The target is Gar1 from Archaeoglobales, a protein of the H/ACA RNA-protein complex. The site combines strands, bearing an aspartate and several hydrophobic side chains, with neighbouring loops. The binder is a nanobody, with binding loops CDR1, CDR2 and CDR3. Nothing here is measured: every structure and outcome is a computed prediction.

Target sequence: MRLRKAGIVKHVTSRFVVVSANPEALPKVGSQIFTKRMEKIGVVYDIIGPVKSPFLLIKPGKGAKLNLSSEKLFVKGDDNGRSRKGKGSRKERGRKRNRKKGN

Starting nanobody: QVQLQESGGGLVQAGGSLRLSCAASGRTSSIRTMGWFRQAPGTEREFVAAIHWRVDISYYADSVKGRFTISIDKAKNTVYLQMNSLKPEDTAVYYCAARGPRSSYHEFAYWGQGTQVTVSS

The predicted pose of the binder on its target:
Amino acid sequence: MRLRKAGIVKHVTSRFVVVSANPEALPKVGSQIFTKRMEKIGVVYDIIGPVKSPFLLIKPGKGAKLNLSSEKLFVKGDDNGRSRKGKGSRKERGRKRNRKKGN
Amino acid sequence: QVQLQESGGGLVQAGGSLRLSCAASGRTSSIRTMGWFRQAPGTEREFVAAIHWRVDISYYADSVKGRFTISIDKAKNTVYLQMNSLKPEDTAVYYCAARGPRSSYHEFAYWGQGTQVTVSS
């Protein structure tokens, strides 16, 4: 799995990209967000909204192109073959969540 | 630890308005979302409205959309609920609640003591 759909852009504010998301397939806070062309947009800063209609708040990365009206955005899927040294010491489901303050 | 204190409840006639306030204190830098819930006797507590602490994005239960407005004054760490066009079915104890970064987006960890709103017909 390389990319999976994170959601669809609803609008862009001065500080955040707001993305409607499927409550049954939410990315984690801190996940990197991409276009379908693998362009980095930013990270999931927070998740808000009603239980059945959540929104992702994406904090844009430096220099991210934010011409994103109605665009589908993506996270990386689970991929056991990825080499990410220094990420996670064990496969514990909850230990990686909320590692960064302010997410 | 976050402490929440509601005020502004009371008795009002149907069609009237009230404004609730909720002042947050303690470790307020950890607040991500603040909101309001309500509970009438013999019912489950229900979501009313919430607003994100850092972005001006708010959301509402269907039963209050168009009548209630949530807003925030970050300098005072205070959230407001403006309730217009009140109906007898809005009668409840109203609770302020806050969610931090570790909670699920719909799980609020901090709660006030509640303020009674009574709407007479």

Numbering runs sequentially along each chain, without an antibody scheme. Residues belong to the nanobody unless identified as Gar1's.

## Design 1

The substitutions are H52→Q/R54→K/I57→P/Y105→F. In CDR2, H52 hydrogen-bonds to Gar1's D46 and rests on its I48 and L57, R54 hydrogen-bonds to its Y45, and I57 touches its V18 and I48. In CDR3, Y105 lies against Gar1's L26, I47–G49, V51 and P54, hydrogen-bonding to that V51's backbone.

This variant is predicted to engage Gar1 less strongly than the starting design. No reliable pose emerges. Phenylalanine lacks tyrosine's hydroxyl and proline constrains the backbone, so either could contribute.

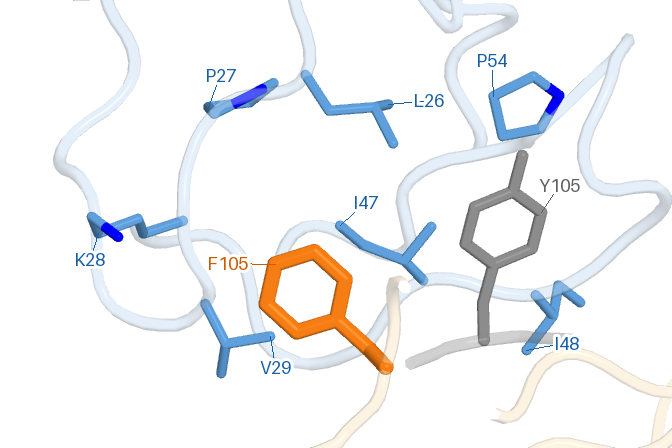
Y105→F near Gar1's L26, I47 and P54, with the old side chain gray, the new orange and target residues blue. Dashes in these pictures mark polar contacts in a single prediction; the discussion ignores those that don't recur across predictions.

## Design 2

In R54→K/Y59→D/R99→K/P101→A, R54 again changes. Y59 in CDR2 covers Gar1's I48, G49 and P50. In CDR3, R99 forms a salt bridge with Gar1's D46, while P101 has no steady partner.

With these substitutions, predicted binding goes down and the pose is uncertain. Aspartate probably suits the nonpolar patch under Y59 poorly, and lysine offers fewer hydrogen-bonding options than arginine.

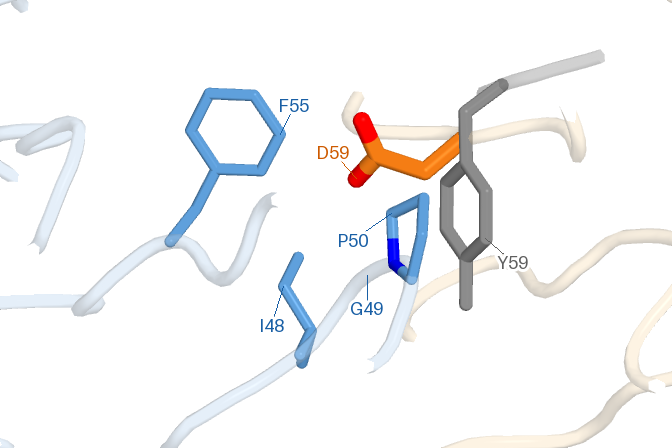
Y59→D beside Gar1's I48, G49 and P50.

## Design 3

R32→P/Y59→W/R102→F/Y105→N replaces both contacting tyrosines, R32 of CDR1, which also salt-bridges Gar1's D46, and R102 of CDR3, which lacks a lasting contact.

Gar1 is expected to be bound worse than by the best design so far. Without a dependable pose, the lost charge pair and the lost ring at 105 are only suspects.

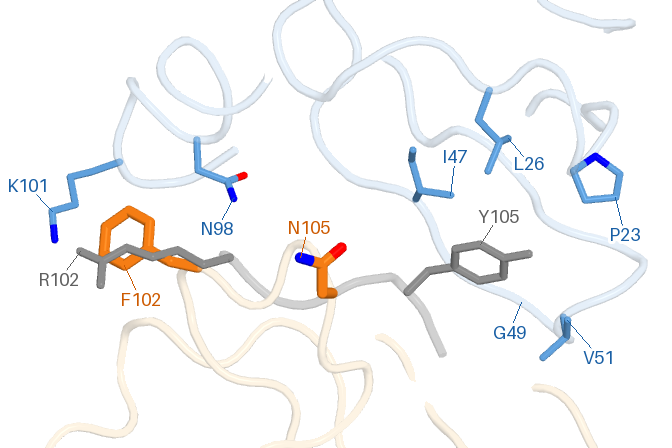
Y105→N/R102→F laid onto the earlier pose, near Gar1's P23, L26 and V51.

## Design 4

R54→I/I57→L/R102→G alters the residues facing Gar1's Y45 and its V18 and I48, and removes the unpartnered R102 side chain.

The variant is predicted to engage Gar1 about as strongly as the starting design, which is retained. The pose shifts: I54 leans on Gar1's Y45, and L57 keeps only its I48. Nonpolar packing may substitute for the hydrogen bond at 54.

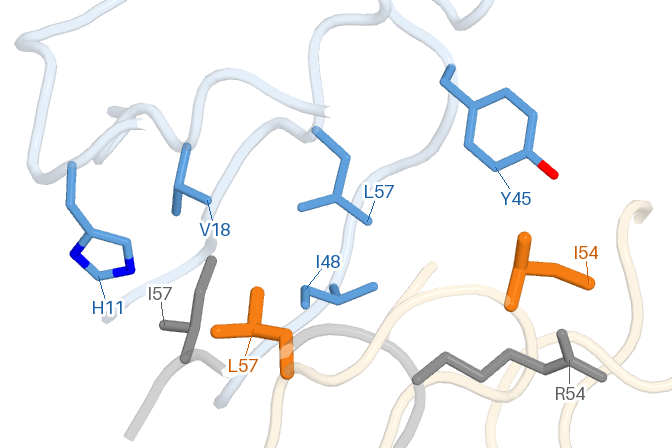
I57→L/R54→I near Gar1's V18, Y45 and I48.

## Design 5

V55→W/Y105→M changes the CDR2 valine touching Gar1's F16 and the tyrosine bonded to the backbone of its V51.

If you make this pair, predicted binding falls, with no trustworthy pose. Tryptophan may be too bulky, and methionine supplies neither a flat ring nor a hydroxyl.

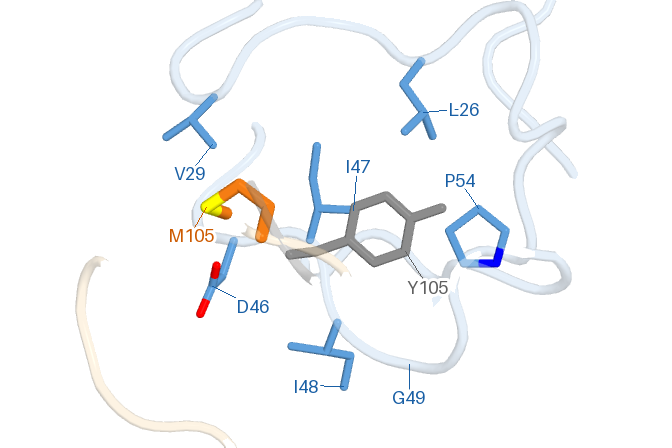
Y105→M among Gar1's L26, I47, I48 and P54.

## Design 6

R32→Q/I57→M/Y59→Q/R102→H changes a partner of Gar1's D46, two residues resting on its I48, and R102.

Gar1 should be bound worse in the model than by the best design so far. The placement is uncertain, but the glutamines remove a charge and an aromatic face, both plausible costs.

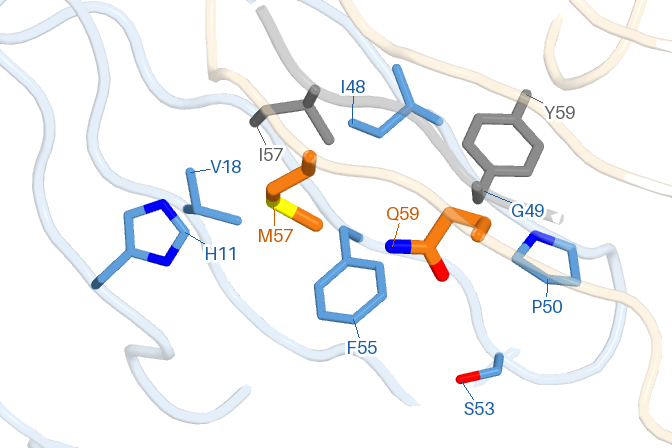
Y59→Q/I57→M near Gar1's V18, I48 and P50.

## Design 7

H52→K/R102→N replaces the histidine contacting Gar1's D46, I48 and L57, along with the unpartnered arginine.

This variant's predicted engagement is weaker, and no pose is convincing. Since design 4 tolerates losing R102, position 52 is the likelier cause. Lysine could pair with aspartate, but may not reproduce a compact ring's packing.

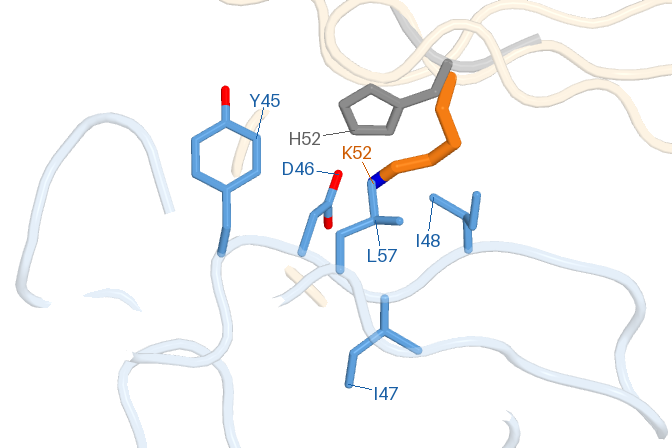
H52→K laid onto the earlier pose, near Gar1's D46, I48 and L57.

## Design 8

R32→H/H52→R/H106→L swaps the side chains of two partners of Gar1's D46 and changes H106 in CDR3, which touches its V51.

Make these substitutions and computed binding drops, leaving the pose unresolved. Arginine and histidine differ in reach, so their positions probably matter as much as their presence.

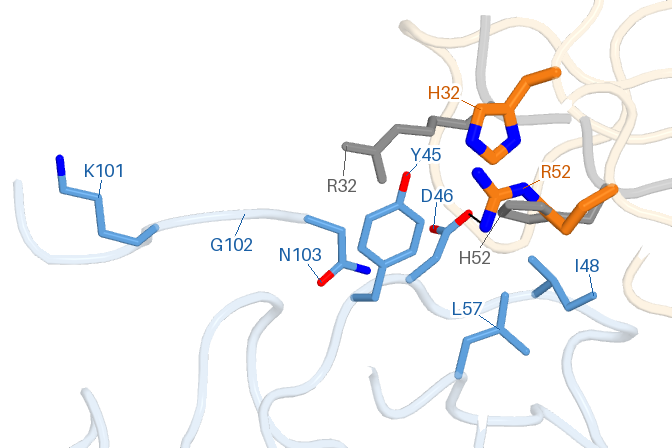
H52→R/R32→H near Gar1's Y45, D46 and I48.

## Design 9

R32→L/V55→W/R99→Y/H106→F replaces both arginines paired with Gar1's D46, plus the residues touching its F16 and V51.

Following this change, Gar1 is predicted to be bound worse than by the best design so far. No clear pose results. Leaving the aspartate without either salt bridge is a plausible reason.

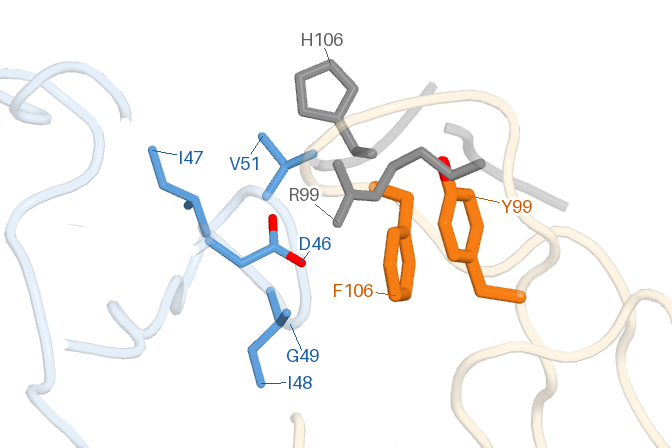
H106→F/R99→Y near Gar1's D46, I47 and V51.

## Design 10

V55→Y/Y59→H changes the CDR2 contacts with Gar1's F16 and its I48–P50 stretch.

The variant is expected to engage less strongly than the starting design, and its position is uncertain. Tyrosine may crowd position 55, while histidine offers less nonpolar surface at 59.

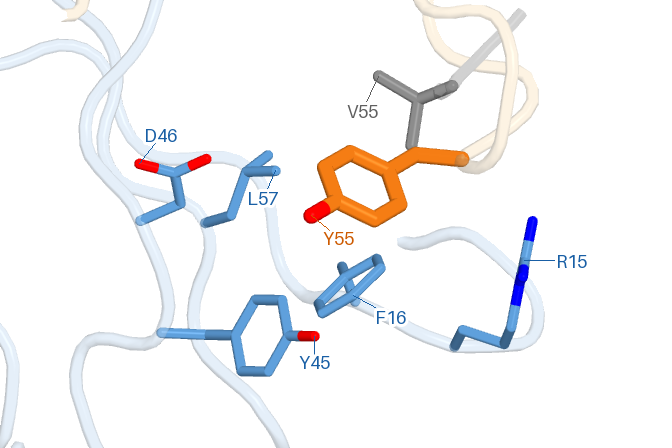
V55→Y near Gar1's R15, F16 and Y45.

## Design 11

R54→I/V55→P/R102→K alters the neighbours touching Gar1's Y45 and F16, together with R102.

Here predicted binding stays about level, and the starting design is kept. Proline's similarity in size to valine may help, but with no reliable pose the contacts cannot explain the tie.

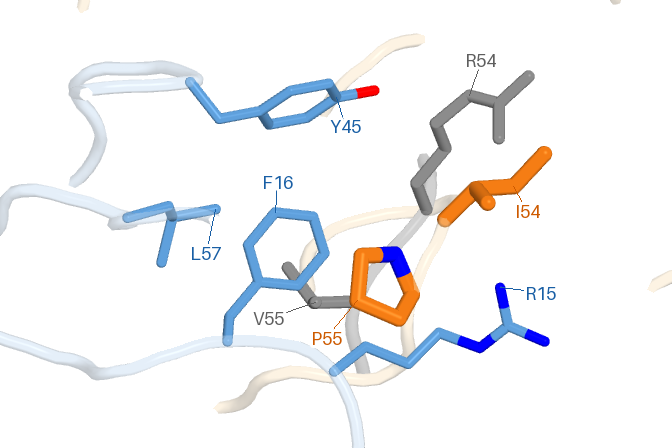
V55→P/R54→I near Gar1's R15, F16 and Y45.

## Design 12

R54→I/I57→F/R102→G/S103→L changes the contacts with Gar1's Y45, V18 and I48, and two CDR3 residues without steady partners.

Gar1 is predicted to be bound better, making this the best design so far, and all four substitutions carry forward. In a shifted pose, F57 touches Gar1's V18, I48 and now F55. I54 only grazes Gar1's R15 and Y45, V55 gains that Y45, and G102 and L103 remain unpartnered.

Only positions 57 and 103 differ from design 4. The ring's wider hydrophobic reach is the likelier explanation, although L103 could act indirectly.

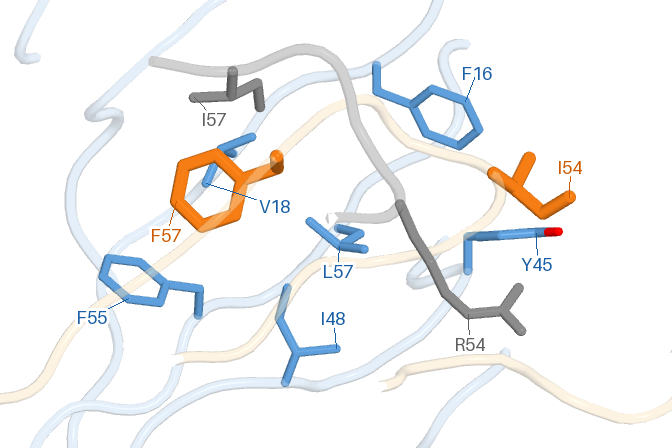
I57→F/R54→I near Gar1's V18, Y45, I48 and F55.

## Design 13

G100→E/H106→Y changes two CDR3 residues: G100 has no steady contact, and H106 touches Gar1's V51.

This variant is predicted to engage more strongly than design 12, so both substitutions stay. Y106 still meets Gar1's V51, and E100 finds no regular partner. As the pose moves, I54 gains Gar1's F16 and F57 its K10. The benefit may come from this repositioning or from a larger ring at 106.

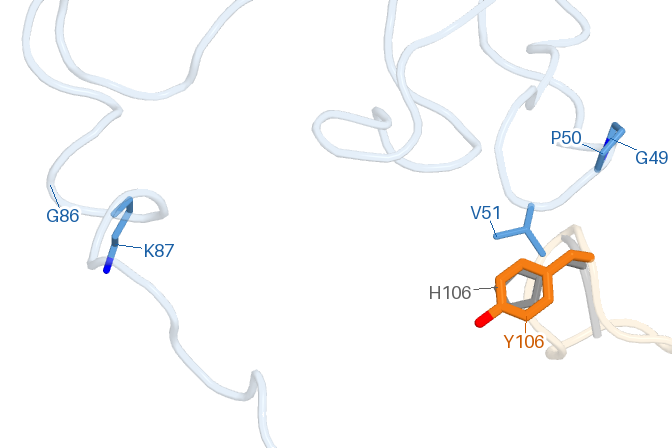
H106→Y beside Gar1's G49, P50 and V51.

## Design 14

D56→G/S104→A/A109→G trims one CDR2 and two CDR3 side chains, none in steady contact with Gar1.

If you make these, predicted binding rises above design 13, and this becomes the best design so far. The new residues also lack partners, and the pose shifts so that I54 loses Gar1's F16. Contacts do not explain the gain; altered loop conformations might.

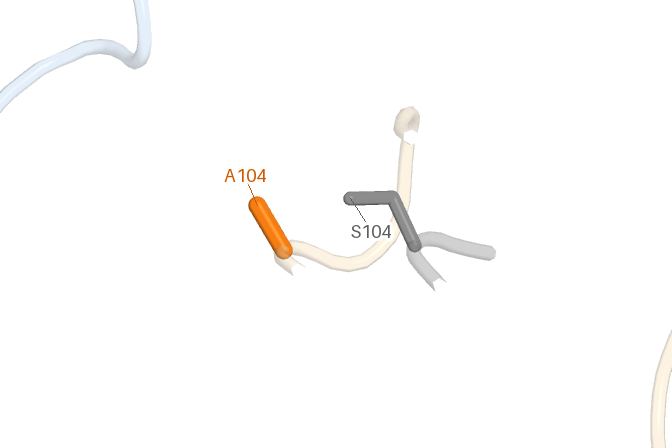
S104→A, with no target residue close enough to draw.

## Design 15

H52→R/Y59→N/Y105→K replaces the histidine at Gar1's D46 and two tyrosines. Y105 keeps its original contacts, while Y59 by now also touches Gar1's F55 and hydrogen-bonds to the backbone of its G49.

Gar1 is expected to be bound far worse than by design 14, and no credible pose appears. Replacing three rings with polar, flexible side chains probably sacrifices both packing and hydrogen bonds.

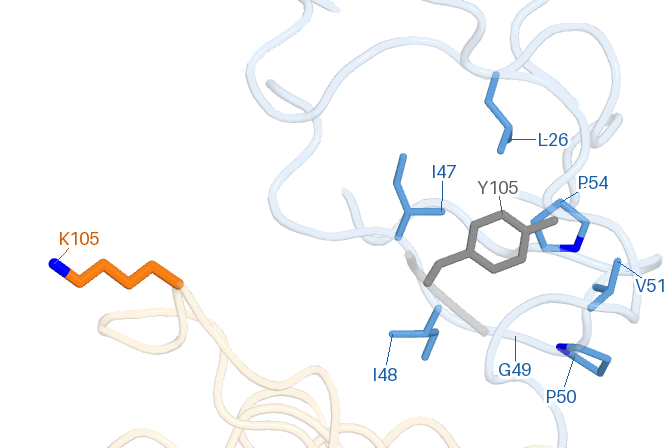
Y105→K laid onto the earlier pose, near Gar1's L26, I47 and V51.

## Design 16

In M34→V/F57→L/E100→L, F57 starts against Gar1's K10, V18 and F55. M34 in CDR1 and E100 have no steady contacts.

The variant is predicted to engage far less strongly than design 14. The pose shifts, L57 touches only Gar1's I48, and Y59 loses its contact with Gar1's F55. V34 and L100 stay unpartnered, while R32 regains its salt bridge with Gar1's D46. Lost aromatic packing probably outweighs that bridge, though the other substitutions may contribute.

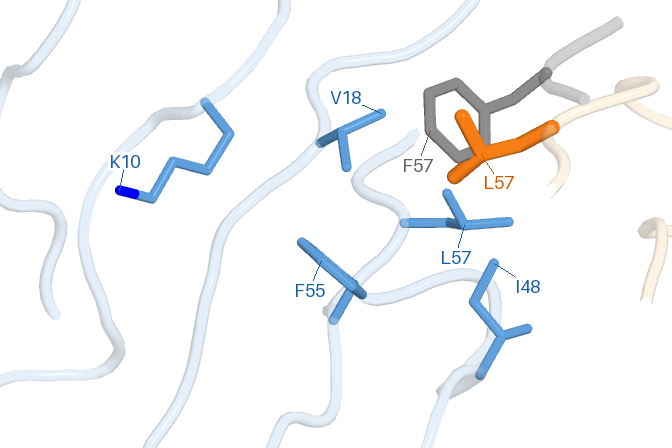
F57→L near Gar1's K10, V18, I48 and F55.

## Design 17

V55→I/Y105→L changes the valine now nestled against Gar1's F16, Y45 and L57, and the tyrosine spanning its L26 to P54 patch.

With this pair, predicted binding falls far below design 14, without a dependable pose. Both replacements are hydrophobic, suggesting that shape or the tyrosine's hydrogen bond matters beyond hydrophobicity.

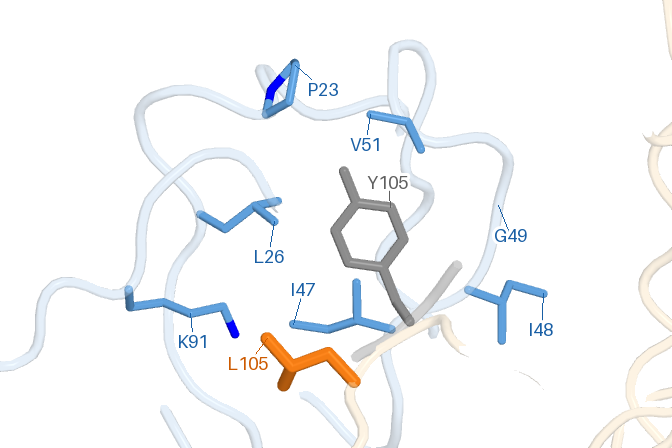
Y105→L laid onto the earlier pose, near Gar1's L26, I47 and V51.

## What Gar1 favors

Design 14 is the best overall, predicted to bind far better than the start, with a moderately confident interface.

Its sequence: QVQLQESGGGLVQAGGSLRLSCAASGRTSSIRTMGWFRQAPGTEREFVAAIHWIVGFSYYADSVKGRFTISIDKAKNTVYLQMNSLKPEDTAVYYCAAREPGLAYYEFGYWGQGTQVTVSS

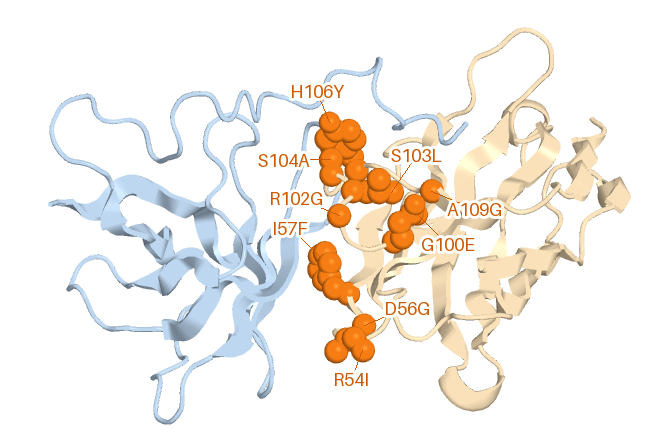
The whole final complex, with Gar1 pale blue, the nanobody pale orange and side chains differing from the start as orange spheres.

The predictions favor aromatic rings over Gar1's nonpolar surface: F57 against its V18 and F55, Y59 along its I48–P50, and Y105 and Y106 around its V51. Y59 and Y105 also hydrogen-bond to Gar1's backbone. Its D46 is best served by H52 and R99, with R32 finally bonding to its Y45 instead. That Y45 also accommodates hydrophobic I54 and compact V55. Framework residues add contacts, including F47 on Gar1's P50.

The predictions discourage replacing H52, Y59, R99 or Y105, removing R32, enlarging V55 or shrinking F57. Every design doing so fares worse, though always with several substitutions at once, so individual costs remain inferences. Positions 54 and 102 appear more forgiving.